The target is a globin from the Terrabacteria group, possibly a single domain: MEQTLYDQVGGEPFFEKLVAAFYVAIEQDELLRPMYPEDLEDSKRTMVLFLSQYWGGPTTYMQERGHPRLRMRHAPFRITKMARDHWMIAMSSALESVRSELTVDQFEEMTAYFEMAAHQMRNV

The starting antibody Fv, numbered sequentially along its heavy (H:) and light (L:) chains, with target residues left unprefixed, is: VH: EVQLVQSGAEVKKPGESLNISCKASGYNFTNRYIAWVRQLPGKGLEWMGIIYPYDSDIRYSPSFQGQVTISADKSISTAYLQWRSLKASDSAVYYCARQSWITTLMYLWGRGTLVTVSS VL: QSVLTQPPSVSGAPGQRVTISCAGSSSNIGAGNYVYWYQQLPGTAPKLLIYGNDQRASGVPDRFSGSKSGTSASLAITGLQAEDEADYYCQSSDSSSPSDAVFGTGTKVTVL

Co-folded model of the target and the binder:
């Protein structure tokens, strides 16, 4: 029986850790922070649910939030190239914090997803 | 099955143009970066630049800005490295590699293209 | 700074241990950026050995190990074998230009 990436990395606790680290980096980034709401808790929960479902976990995101409009549901906005690069650096910090929990193939796959997502945030 | 296939060796004269290629297979070319790396005879590896084929977002190393052109054709899953006018100092092996932007890791490499520029 | 410094060569007898240093700066390795190691056999493309400072790539023998401390990294080869004769490169990134790969100067390993 073939496991999903969600199961392979330890399920929702893994994505909670990843998203928490991502938002720590967002809070410290002077360019990105103003683009997010004052209270980040709904943003964090939404992102955990989206990523969990995207990687083969529970469909809670779709049940509570409806269909994803773009695979970029963890990013609330369209952004400049500079803001995109800042976003990618923040995500790099988060991925590094969980790197020891990933094989190289899992790490590359997740990295490539977030790079693709960041490029889609920029386009009109 | 996942691979980068580079065009064959080139023997050219100074002043000639050149376009070498790097064709991807076994994965989605459009959504993964391609980097170019130069290796001068008997020397180390030098990062030249990177392209994201989806939107042709390109970054050149400052040492190579204006010296070469990086491009991609999504319809045939191919990246290119181009010279308008070759110099003898361009004689080298040129590698393409699939690179992460976030980590700079280069896991997948082409076998290299030997370019010889001599009078 | 766009280069990492490695010794030009190291050598060892079969079965011995060799180490290859990779000296960086506060803007690359010292900023916490990853270090990768590549092996380049004569006439071939570089091949990933170590990623994430200390993790072996798939199929890499356990006699290869990596480490990072401060602004520097190191590759160790224990039980040196004839097929280990190659060029070795460390690679990281620079925090001022995060997409740019920064290669080491390269080390030739000779098996005596």
């Amino acid at each position: 029986m073939e496991q999903t990436l969600y199961d392979q990395v330890g399920g929702e606790p893994f994505f909670e850790k990843l998203v928490a680290a991502f938002y720590v980096a967002i809070e410290q980034d002077e360019l990105l922070r103003p683009m997010y709401p004052e209270d980040l808790e709904d943003s964090k929960r939404t992102m955990v649910l989206f990523l969990s479902q995207y990687w083969g976990g529970p469909t809670t995101y779709m049940q509570e939030r409806g269909h994803p409009r773009l695979r970029m549901r963890h990013a609330p906005f369209r952004i400049t190239k500079m803001a995109r690069d800042h976003w990618m650096i923040a995500m790099s910090s988060a991925l590094e914090s969980v790197r020891s929990e990933l094989t190289v193939d899992q790490f590359e796959e997740m990295t490539a997803y977030f790079e693709m997502a960041a490029h889609q945030m920029r386009n009109v | 099955e996942v691979q980068l296939v580079q065009s064959g060796a080139e023997v050219k004269k100074p002043g000639e143009s050149l376009n070498i290629s790097c064709k991807a297979s076994g994965y989605n070319f459009t959504n993964r970066y391609i980097a170019w790396v130069r290796q001068l005879p008997g020397k180390g590896l030098e990062w030249m630049g990177i392209i994201y084929p989806y939107d042709s977002d390109i970054r050149y190393s400052p040492s190579f800005q204006g010296q070469v052109t990086i491009s991609a054709d999504k319809s045939i899953s191919t990246a290119y490295l181009q010279w308008r006018s070759l110099k003898a100092s361009d004689s080298a092996v040129y590698y393409c590699a699939r690179q992460s932007w976030i980590t700079t890791l280069m896991y997948l490499w082409g076998r290299g293209t030997l370019v010889t520029v001599s009078s | 700074q766009s280069v990492l410094t490695q010794p030009p060569s190291v050598s060892g007898a079969p079965g011995q241990r060799v180490t290859i240093s990779c000296a960086g700066s506060s803007s690359n390795i010292g900023a916490g950026n990853y270090v990768y190691w590549y092996q380049q056999l004569p006439g071939t493309a570089p091949k990933l050995l170590i990623y994430g400072n200390d993790q072996r790539a798939s199929g890499v023998p356990d006699r290869f190990s990596g480490s990072k401390s401060g602004t520097s990294a190191s590759l160790a080869i224990t039980g040196l074998q004839a097929e280990d004769e190659a060029d070795y490169y460390c690679q990281s990134s620079d925090s001022s230009s995060p997409s740019d790969a920064v290669f080491g100067t390269g080390t030739k390993v000779t098996v005596l």

All structures and outcomes here are computed predictions, not measurements, and real binding may differ.

Problem: What does H:Asp55Asn do to the starting design?

Solution: It is predicted to weaken binding greatly. In CDR-H2, H:Asp55 hydrogen-bonds to His119, whereas the mutant has no reliable pose. Asparagine keeps the shape and drops the charge, but the contacts do not explain so large an effect.

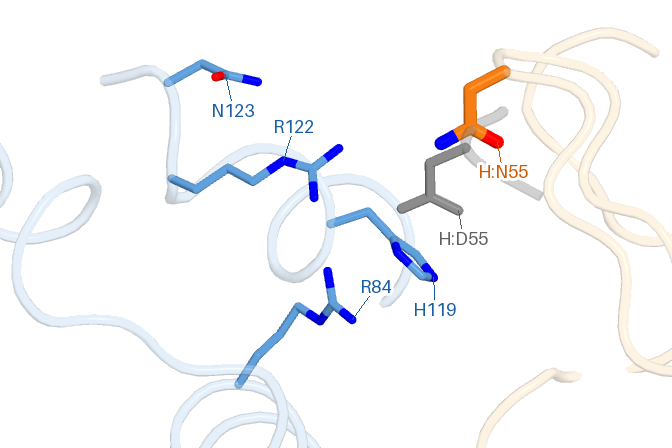
H:Asp55Asn is shown near Arg84 and His119, with the old side chain gray, the new one orange and target residues blue. Dashes in these pictures mark polar contacts in a single prediction; a bond that most other predictions lack is treated as absent in the text.

Problem: How does H:Arg32Val/H:Asp57Tyr/H:Ser100Lys fare?

Solution: This mutant is far inferior by the score and cannot be placed with confidence. Originally, H:Arg32 forms a salt bridge with Glu108, H:Asp57 pairs with Lys81 and Arg84, and H:Ser100 hydrogen-bonds to Glu115. Removing both charged partners may be costly, though no edit is isolated.

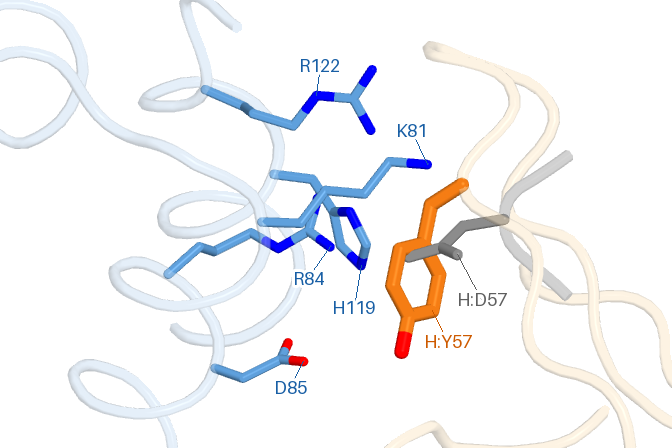
H:Asp57Tyr is drawn with Lys81, Arg84 and His119.

Problem: What follows from H:Tyr54His/L:Tyr51Lys/L:Pro98Phe?

Solution: The modelled interface deteriorates sharply, leaving no dependable pose. H:Tyr54 has no steady contact to lose, but the framework residue L:Tyr51 lies against Val104 and hydrogen-bonds to its backbone, while L:Pro98 touches Ile89. Lysine may suit that nonpolar valine poorly, although any of the edits could be responsible.

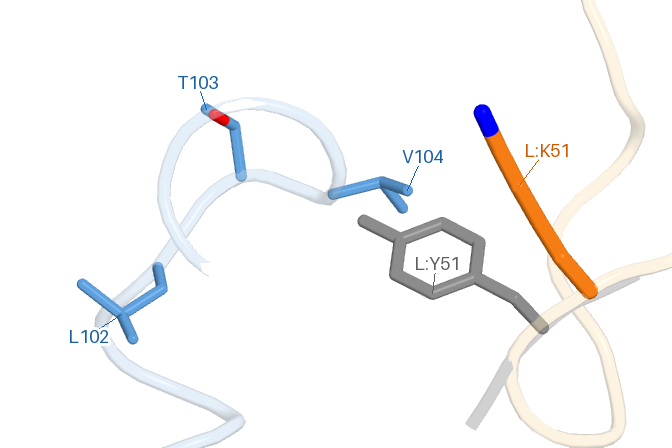
L:Tyr51Lys appears beside Leu102, Thr103 and Val104.

Problem: What is the effect of H:Tyr52Lys/L:Tyr34Asn/L:Gly52Trp?

Solution: Predicted binding is much weaker, and the mutant's placement is uncertain. The edits remove one ring from His119 and another from Glu96, Arg99 and Phe107. L:Gly52 approaches Arg99 closely enough for a backbone hydrogen bond, so tryptophan may crowd that spot.

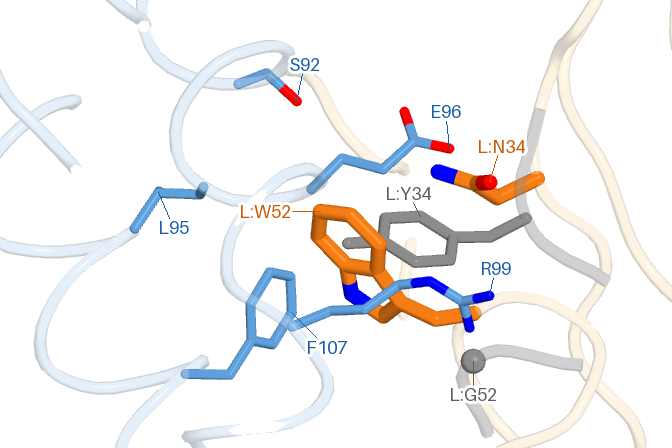
L:Gly52Trp and L:Tyr34Asn are shown with Glu96, Arg99 and Phe107.

Problem: How does H:Asp55Tyr compare with the current lead, still the starting design?

Solution: It is about level by the score and is not kept. The ring packs against His119 in place of the hydrogen bond. H:Asp57 loses its salt bridges, while CDR-H3 gains contacts with Arg84, Glu115 and Phe107, perhaps in compensation. Position 55 apparently does not require a negative charge.

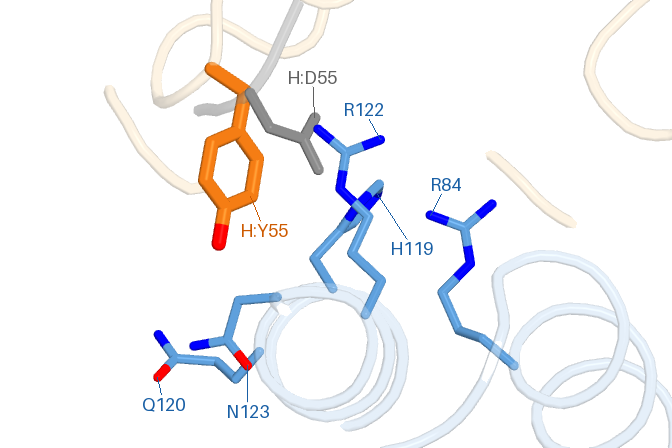
H:Asp55Tyr is drawn with Arg84, His119 and Gln120.

Problem: And H:Asp55Phe?

Solution: The modelled interface deteriorates. Phenylalanine also rests on His119, with the same gains and losses nearby as tyrosine, so the contacts do not explain the difference. Tyrosine's hydroxyl may simply suit these polar surroundings better.

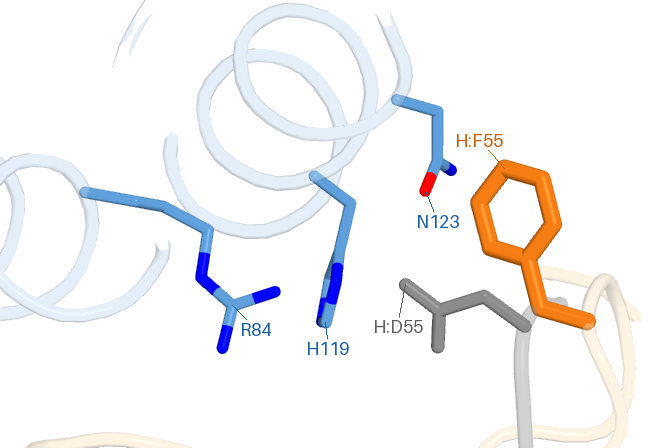
H:Asp55Phe appears near Arg84, His119 and Asn123.

Problem: What happens with H:Tyr33Asn?

Solution: Predicted binding hardly changes, and the current lead stays. In CDR-H1, the tyrosine covers Glu115 and His119 and hydrogen-bonds to the latter; the shorter asparagine bonds to Glu115 instead. H:Trp101 trades Asp85 and Ile89 for Arg84 and Glu115, suggesting that this region can rearrange.

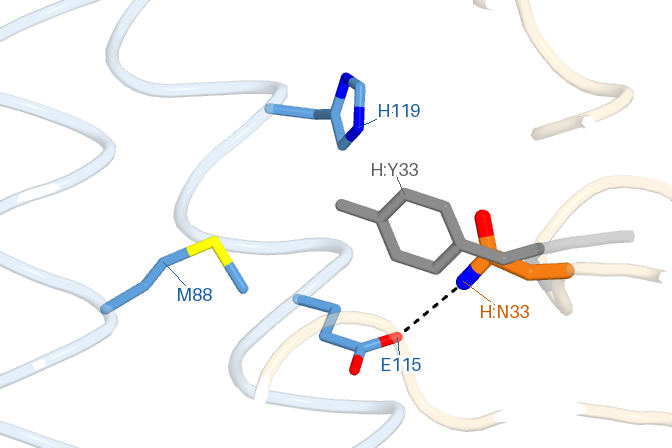
H:Tyr33Asn is shown with Glu115 and His119.

Problem: How does H:Ile102Met fare?

Solution: It is predicted to strengthen binding and becomes the current lead. In CDR-H3, isoleucine contacts Met88, Ser92, Thr111 and Glu115. Methionine keeps these and the backbone hydrogen bonds to Ser92 and Glu115, and also reaches Met91 and Phe114. Its long, flexible side chain probably fills the hydrophobic space between the helices better, outweighing the polar contacts that CDR-L2 loses with Arg99.

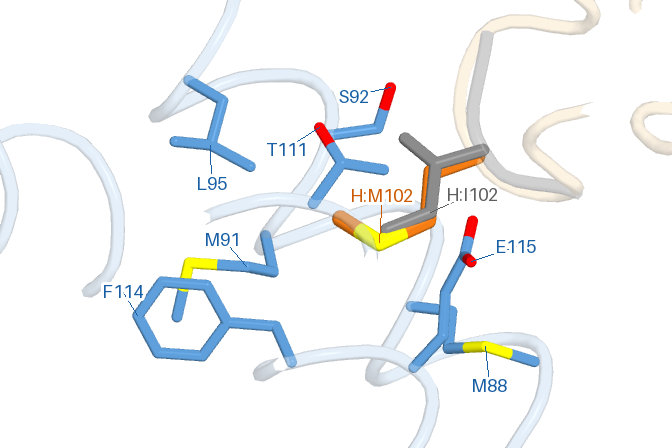
H:Ile102Met is drawn among Met88, Met91, Ser92, Phe114 and Glu115.

Problem: What comes of H:Ser100Ala/H:Tyr107Arg/L:Gln55Glu?

Solution: The mutant is roughly equal by the score and is set aside. H:Arg107 retains the tyrosine's packing and adds salt bridges to Asp105 and Glu108, but H:Arg98 loses its own bridge to Glu108. Alanine cannot make serine's hydrogen bond to Glu115, and L:Glu55 lets go of Arg99. Gains and losses seem to cancel.

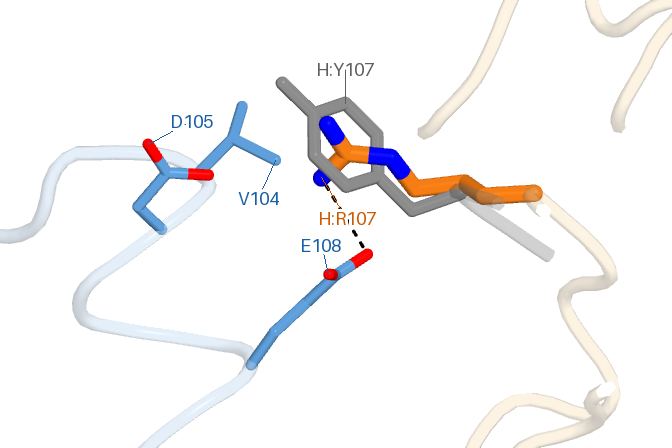
H:Tyr107Arg appears with Val104, Asp105 and Glu108.

Problem: What does H:Asn28Ser do?

Solution: The modelled interface is about as good as before, and the edit is not carried forward. Neither side chain at this CDR-H1 position touches the target steadily, which fits the result despite some shifts elsewhere.

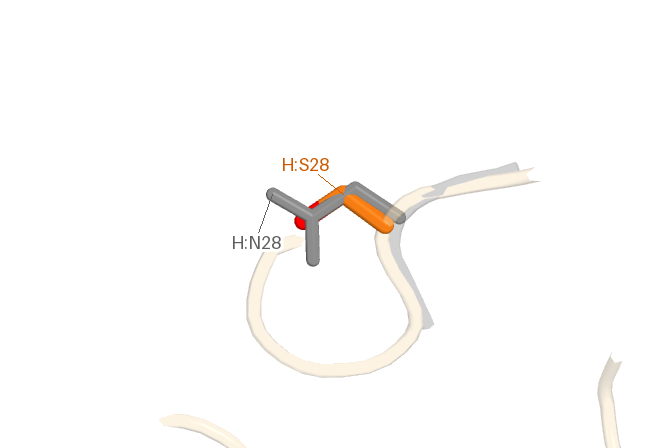
H:Asn28Ser is shown with no target residue close enough to draw.

Problem: How does H:Met102Ile/L:Gln55Lys/L:Ala57Pro compare?

Solution: It is far inferior by the score. Isoleucine gives up Met91, Thr111 and Phe114. L:Lys55 bonds to the backbone of Ser100 and Leu102 instead of Arg99, and L:Pro57 only grazes Val104. The lost packing agrees with the earlier comparison at H:102, but the light-chain edits may contribute too.

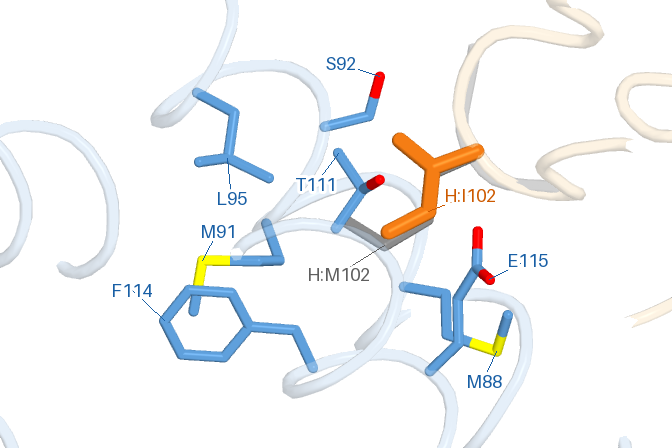
H:Met102Ile is drawn with Met91, Thr111 and Phe114.

Problem: What is the effect of L:Tyr51Phe?

Solution: Predicted binding is essentially unchanged, so tyrosine stays. Phenylalanine loses the Arg99 contact and the hydrogen bonds to the Leu102 and Val104 backbone, yet still covers Val104. The ring therefore seems to matter more than its hydroxyl.

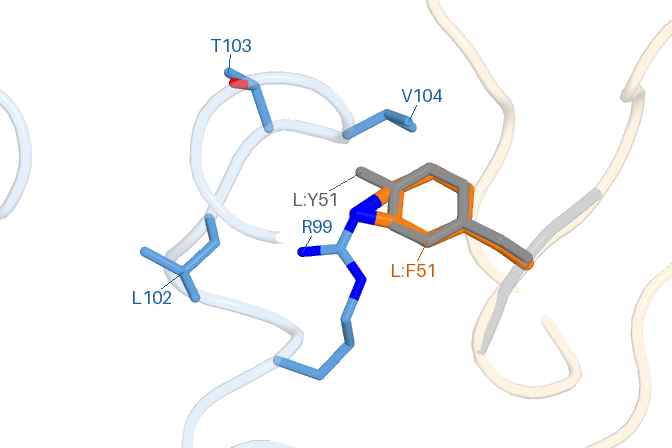
L:Tyr51Phe appears beside Arg99, Leu102 and Val104.

Problem: What follows from H:Thr103Val/L:Ser95Ile/L:Pro98Leu?

Solution: The modelled interface improves, and this mutant becomes the current lead. Valine, a nonpolar match for threonine's shape, keeps Phe107 and adds Thr111. In CDR-L3, position 95 makes no steady contact either way, and leucine only brushes Ile89 and Ser92. L:Asp54 regains its salt bridge to Arg99, while H:Ser100 loses its bond to Glu115. Better hydrophobic packing is plausible, but no single edit can be credited.

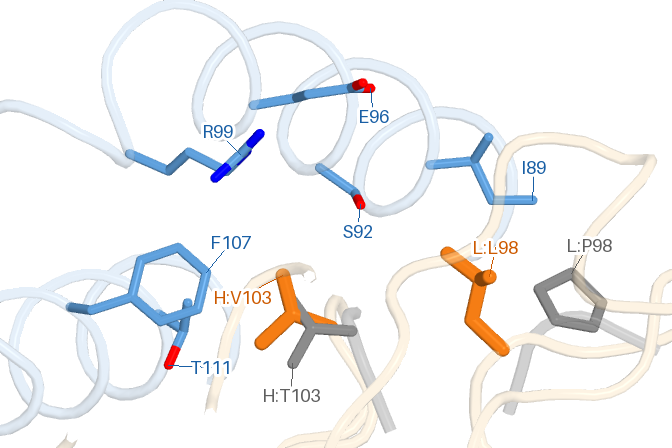
H:Thr103Val and L:Pro98Leu are shown with Ile89, Ser92, Phe107 and Thr111.

Problem: What happens with L:Tyr34Val?

Solution: The mutant is superior by the score and takes over as the current lead. In CDR-L1, tyrosine touches Glu96, Arg99 and Phe107 and bonds to the Glu96 backbone; valine merely packs on Glu96. However, H:Val103 now reaches Glu96, and L:Tyr51 and L:Gln55 gain contacts with Arg99. The smaller side chain may let its neighbours settle closer.

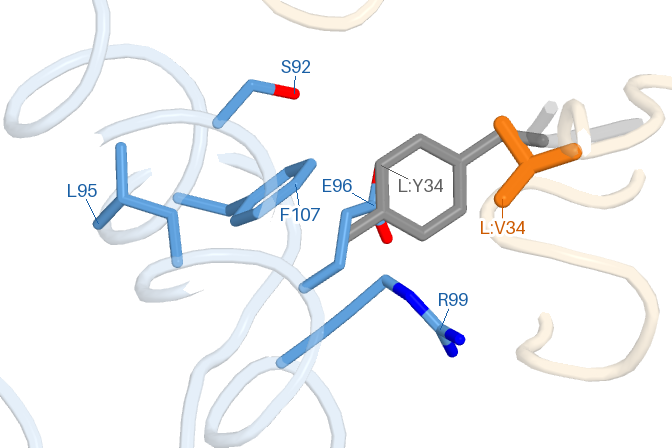
L:Tyr34Val is drawn with Glu96, Arg99 and Phe107.

Problem: How does H:Tyr52Ile/H:Met102Phe/L:Leu98Tyr fare?

Solution: It is predicted to weaken binding markedly and is dropped. H:Ile52 keeps His119 and adds Met116, and L:Tyr98 stays on Ile89. H:Phe102 shifts toward Asp85 and Ile89, losing Met91, Phe114 and the backbone bond to Ser92, while H:Asp57 parts from Arg84. The rigid ring may not fit where methionine does, though it is not tested alone.

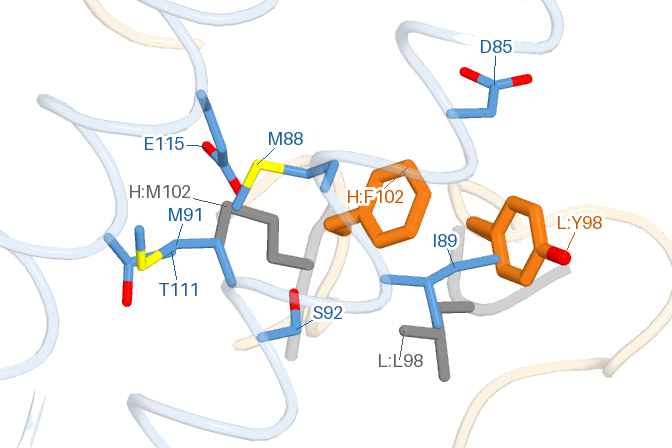
H:Met102Phe and L:Leu98Tyr appear with Asp85, Met88, Ile89, Met91 and Ser92.

The best design overall carries H:Ile102Met/H:Thr103Val/L:Tyr34Val/L:Ser95Ile/L:Pro98Leu. It is far superior to the start by the score, with a confidently modelled interface: VH: EVQLVQSGAEVKKPGESLNISCKASGYNFTNRYIAWVRQLPGKGLEWMGIIYPYDSDIRYSPSFQGQVTISADKSISTAYLQWRSLKASDSAVYYCARQSWMVTLMYLWGRGTLVTVSS VL: QSVLTQPPSVSGAPGQRVTISCAGSSSNIGAGNVVYWYQQLPGTAPKLLIYGNDQRASGVPDRFSGSKSGTSASLAITGLQAEDEADYYCQSSDISSLSDAVFGTGTKVTVL

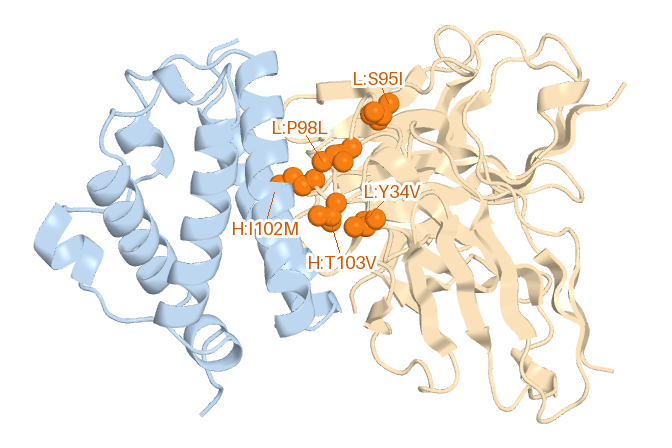
The final complex shows the target in pale blue and the binder in pale orange, with changed side chains as orange spheres.

Against this globin, the predictions favor a hydrophobic CDR-H3 core: H:Trp101 on Met88 and Ile89, a flexible methionine at H:102 reaching Met91 and Phe114, and a small nonpolar residue at H:103 against Phe107. They also favor valine over tyrosine at L:34 and accept either tyrosine or phenylalanine at L:51, over Val104. Around this core, the best model pairs H:Asp57 with Arg84, H:Arg98 with Glu108 and L:Asp54 with Arg99, while H:Tyr33, H:Tyr52 and H:Asp55 meet His119.

The predictions argue against asparagine or phenylalanine at H:55, and against returning to isoleucine at H:102. Less certainly, since the edits come in combinations, they disfavor a ring at H:102, bulk at L:52, lysine at L:51, and removing several charged partners at once.